Substitutions in a nanobody designed against a ClbS/DfsB family protein

The target was a bacterial ClbS/DfsB family four-helix bundle protein: MVLQEIIDDIHALKEDLESYERKYGVLSETFYESYINGEAPEDENWVLDWSDWAGAYKIWLRRQEQYRETIS

The starting nanobody, numbered sequentially along its chain, was: EVQLVESGGGLVQPGGSLRLSCAASGFTFSLYLMYWVRQAPGKGLEWVSEIDPEDGDAKYPQSVRGRFTISRDNAKNTLYLQMNSLRPEDTAVYYCAKAGFRASSSYYSRTDSVRGQGTLVTVSS

All structures and binding effects described here were computed, and none was measured.

Following Y107G in CDR3, the complex showed improved predicted binding. Both tyrosine and glycine only grazed target Met1 and Asp9, so direct contacts did not explain the gain; glycine may have suited the loop's conformation better. Elsewhere, binder Glu50 gained a hydrogen bond to target Tyr35 and binder Asp55 a salt bridge to target Lys58, while contacts to target Ser51 and Ile36 were lost. This mutant became the parent.

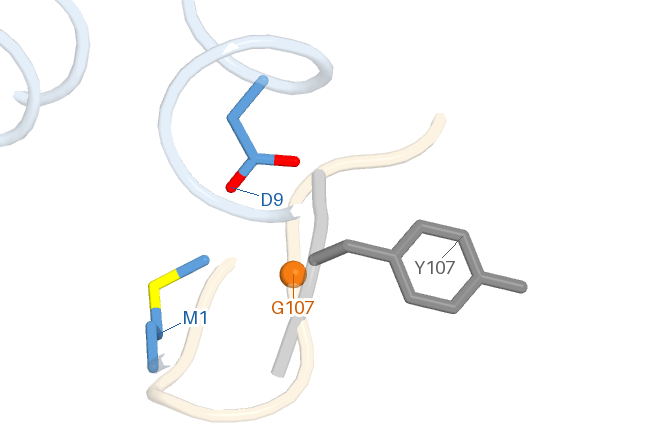
Y107G near target Met1 and Asp9, with the old side chain in gray, the new residue in orange and target residues in blue. Dashes in these pictures mark polar contacts in a single prediction; the text counts only contacts that most of the models share.

The binder with A99K in CDR3 was a weaker predicted hit than the parent. Alanine had scarcely reached target Asp52, whereas lysine lay against it and hydrogen-bonded to target Ser51. However, binder Trp47 and Glu50 lost contacts with target Tyr35, and binder Asp55 lost its bridge to target Lys58, suggesting that the long side chain disturbed the wider fit.

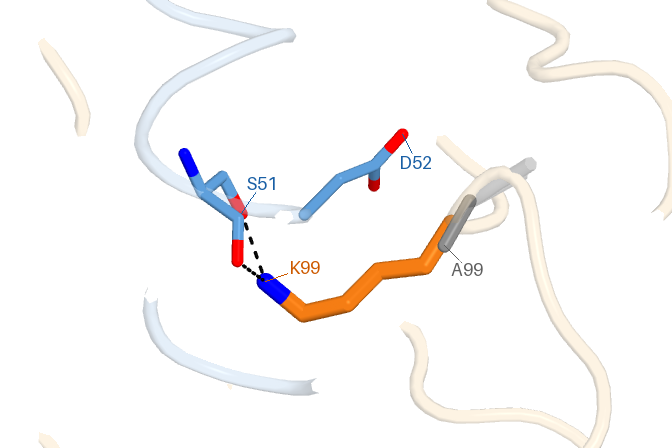
A99K with target Ser51 and Asp52.

The sequence containing L33K in CDR1 was predicted to bind about as tightly as the parent, which was retained. Leucine had only brushed target Ser51 and Gly55, while lysine hydrogen-bonded to the Ser51 backbone. The loss of a salt bridge between binder Asp52 and target Arg62 may have offset this bond.

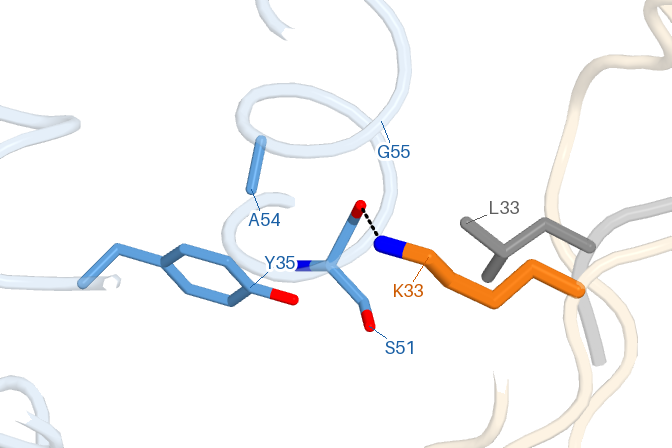
L33K with target Tyr35, Ser51, Ala54 and Gly55.

G100R in CDR3 made little difference to computed binding and was not kept. Arginine preserved glycine's backbone hydrogen bond to target Asp52, packed against that residue and added a hydrogen bond to target Tyr20. Among other shifts, binder Asp55 and Asp57 lost their salt bridges to target Lys58, so gains and losses may have cancelled.

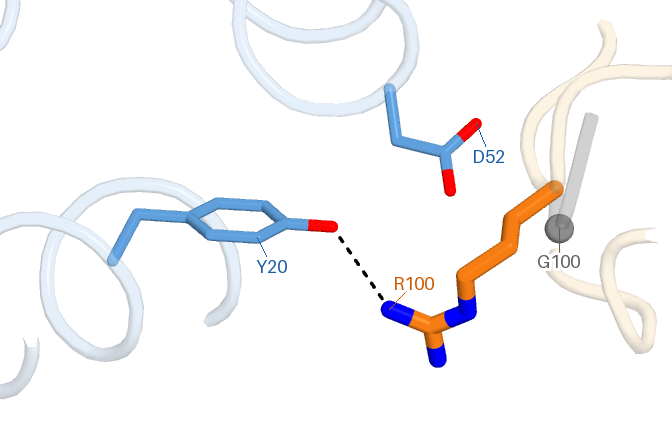
G100R with target Tyr20 and Asp52.

The binder was altered by S113Q in CDR3, and its predicted grip on the target tightened. Serine had made marginal contact with target Asp52. The longer glutamine hydrogen-bonded to Asp52 and to the backbone of target Leu48, against which it also packed, so its amide apparently spanned a gap that serine could not. Binder Tyr35 also gained a hydrogen bond to target Asp52, although binder Glu50 lost its bond to target Tyr35. Y107G/S113Q became the parent.

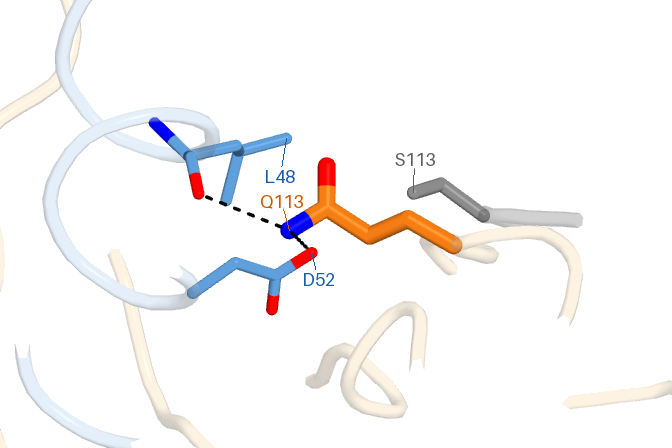
S113Q with target Leu48 and Asp52.

Next to the parent, the S105Q mutant was predicted to bind about equally well. This CDR3 serine had skimmed target Met1 and Glu5, and glutamine formed a hydrogen bond to the Met1 backbone. A bond to a probably mobile chain end may be worth little, and the substitution was not carried forward.

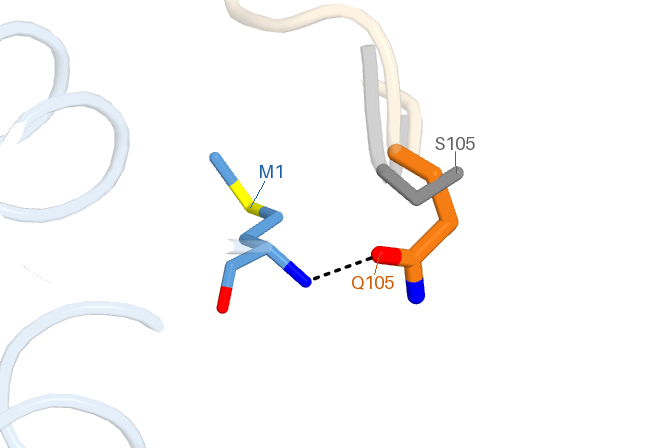
S105Q with target Met1.

Following Y35H in CDR1, modelled binding was essentially unchanged. Histidine stayed against target Ser51 but lacked tyrosine's hydrogen bonds to target Ser51 and Asp52, and binder Leu45 lost contact with target Glu44. Those hydrogen bonds therefore seemed dispensable in this background. The parent kept its tyrosine.

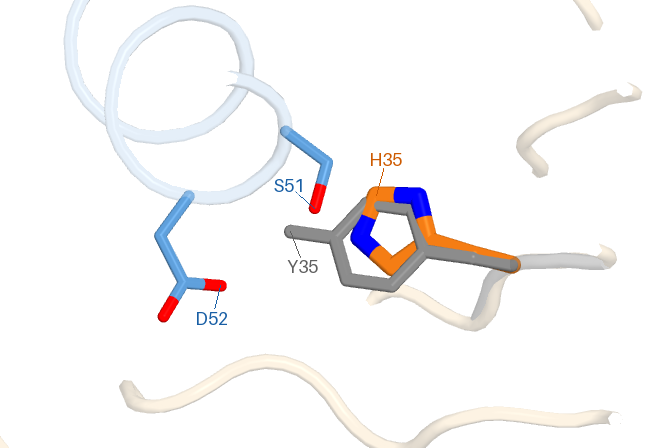
Y35H with target Ser51 and Asp52.

The binder with G107Y, which restored the original CDR3 residue, was a weaker predicted hit than the parent. Again, neither residue made more than glancing contact with target Met1 and Asp9. Binder Ser104 lost its backbone hydrogen bond to target Arg63, and binder Asp52 its packing against target Lys58. Both comparisons at this position thus favored glycine, plausibly through an indirect effect on the loop.

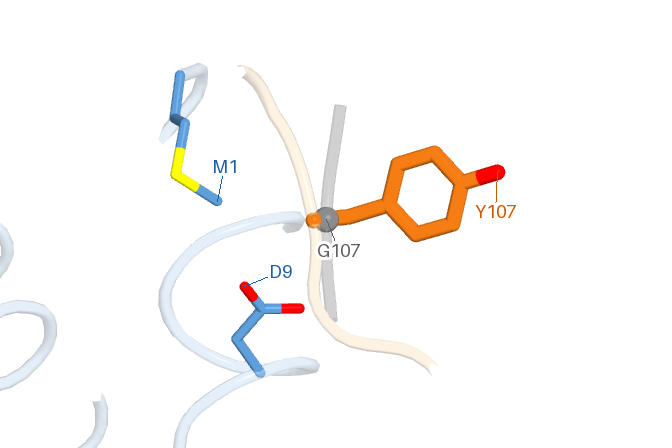
G107Y with target Met1 and Asp9.

The sequence containing L33F was predicted to bind the target far more tightly. Where the CDR1 leucine had hardly touched target Gly55, phenylalanine packed against both Gly55 and Ile59. Glycine leaves a hollow on a helix surface, and the ring probably covered it as neither leucine nor lysine had. Binder Trp47, Glu50 and Lys59 also gained contacts at target Trp50 or Tyr35, while some contacts with target Glu44, Leu48 and Arg63 disappeared. L33F/Y107G/S113Q became the parent.

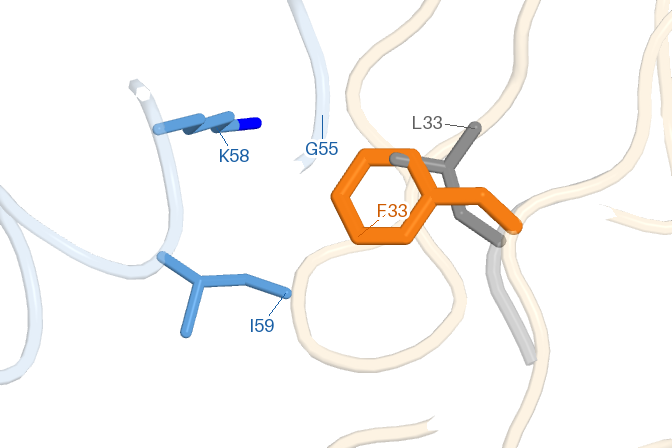
L33F with target Gly55, Lys58 and Ile59.

F101P in CDR3 left expected binding much as it was and was not adopted. Phenylalanine had rested on target Asp52, Gly55 and Ile59, and proline rested on Asp52, Gly55 and Ala56. Binder Tyr108 shifted its packing from target Asp16 to Ile59. A smaller nonpolar ring appeared sufficient here, perhaps helped by that shift.

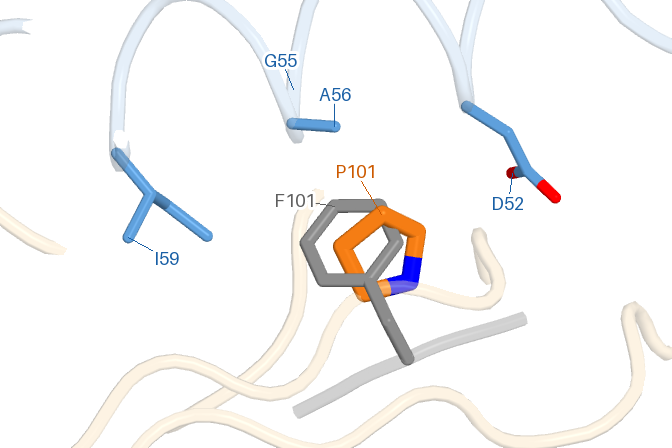
F101P with target Asp52, Gly55, Ala56 and Ile59.

When the binder was altered by L31Y in CDR1, its predicted grip stayed about the same. Neither leucine nor tyrosine made a persistent contact with the target, which probably explained the tolerance. Binder Leu45 gained packing against target Leu48 without evident benefit, and the parent was retained.

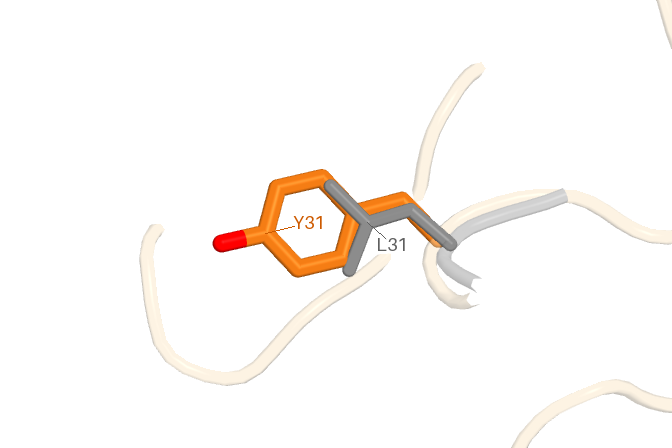
L31Y, with no target residue close enough to be drawn.

Compared with the parent, the A103W mutant was predicted to bind worse. The CDR3 alanine had sat against target Ile59, and tryptophan kept that contact while also reaching target Arg63. No contact was lost to account for the result, although the bulky indole may have been difficult to accommodate.

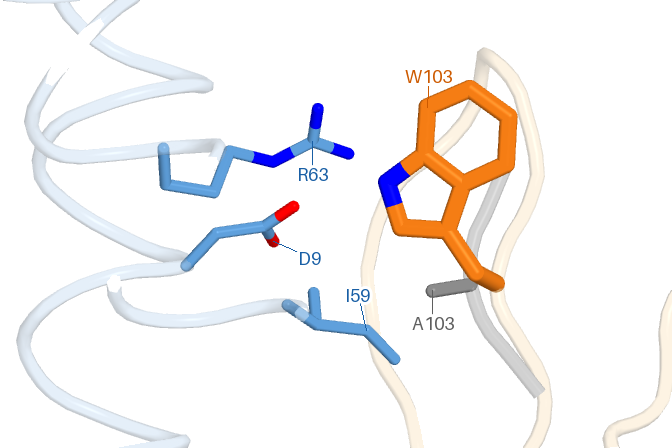
A103W with target Asp9, Ile59 and Arg63.

Following S105D in CDR3, the complex showed no clear change in predicted binding, and the parent stood. Aspartate, like serine, lay at the limit of contact with target Met1 and Glu5. Together with S105Q, this suggested a peripheral position that accepted various polar side chains.

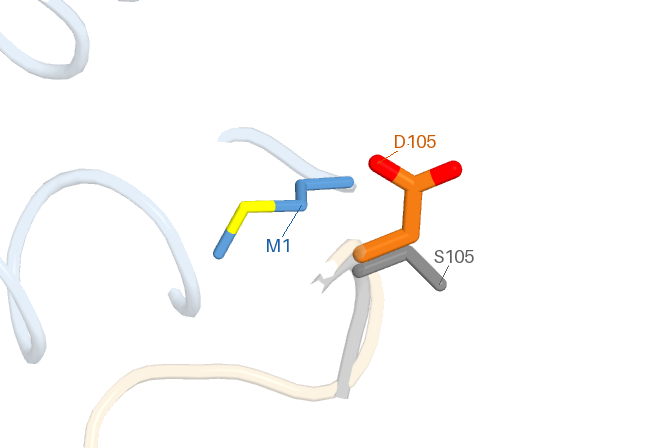
S105D with target Met1.

With F101K in CDR3, the binder was a weaker computed hit than the parent. Lysine formed a salt bridge with target Asp16 and still touched target Asp52, but gave up phenylalanine's packing against Gly55 and Ile59. The tolerated proline had also left Ile59 but had kept Gly55. The likely costs were therefore the loss of nonpolar cover over Gly55 and the partial burial of a charge.

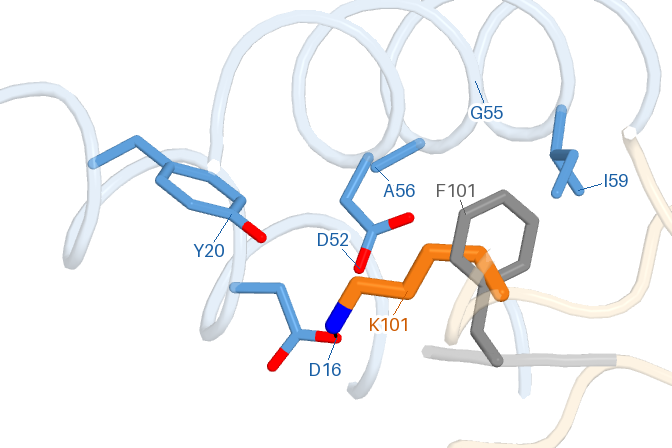
F101K with target Asp16, Tyr20, Asp52, Gly55, Ala56 and Ile59.

The sequence containing D57W in CDR2 bound with about the same modelled tightness and was not carried forward. Tryptophan exchanged aspartate's salt bridge to target Lys58 for packing against target Tyr32, Tyr35, Ile36 and Lys58, while binder Asp52 ceased to pack against Lys58. The broader contact may have merely compensated for these losses.

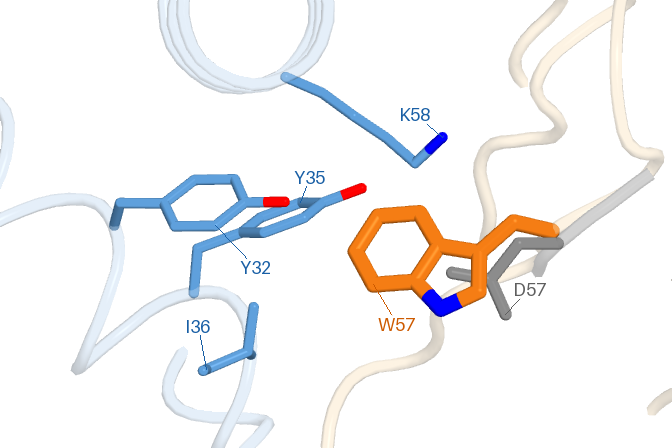
D57W with target Tyr32, Tyr35, Ile36 and Lys58.

D55A in CDR2 made predicted binding worse. Aspartate had formed salt bridges with both target Lys58 and Arg62, whereas alanine only just reached Arg62. Binder Phe101 also lost contact with target Ile59. New packing by binder Phe33, Val37 and Leu45 apparently could not replace a carboxylate paired with two positive charges.

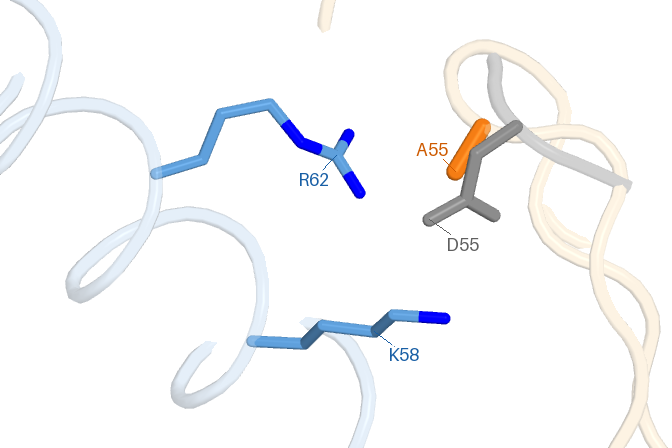
D55A with target Lys58 and Arg62.

The best design overall was L33F/Y107G/S113Q, which had a confidently modelled interface and was predicted to bind far better than the starting nanobody: EVQLVESGGGLVQPGGSLRLSCAASGFTFSLYFMYWVRQAPGKGLEWVSEIDPEDGDAKYPQSVRGRFTISRDNAKNTLYLQMNSLRPEDTAVYYCAKAGFRASSSGYSRTDQVRGQGTLVTVSS

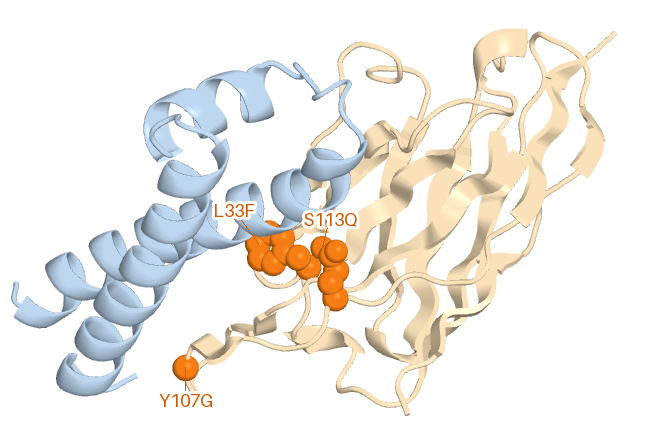
The final complex, with the target in pale blue, the binder in pale orange and the side chains that differ from the start as orange spheres.

The predictions favored a binder that covered target Gly55 and Ile59 with nonpolar side chains: an aromatic ring at position 33, which gave the largest gain, phenylalanine or proline at 101, and the small alanine at 103. On one side of this patch they favored glutamine at 113, long enough to hydrogen-bond to target Leu48 and Asp52. On the other they favored an acidic CDR2 facing target Lys58 and Arg62, where binder Asp55 mattered and Asp57 could be exchanged for tryptophan. Glycine was preferred at 107 despite making almost no contact.

The modelled interface also rested on positions that were never varied. Binder Tyr108 lay along target Asp9, Ala12, Leu13 and Asp16, and binder Asp52 and Glu54 formed salt bridges with target Arg62. In the binder's framework, Val37 and Leu45 met target Val47, and Trp47 met target Tyr35 and Trp50.

The predictions disfavored lysine at 99 or 101, tryptophan at 103, tyrosine at 107 and alanine at 55, and were indifferent to the substitutions tried at 31, 35, 100 and 105. Added contacts alone were a poor guide, since several mutants gained them with no improvement in predicted binding.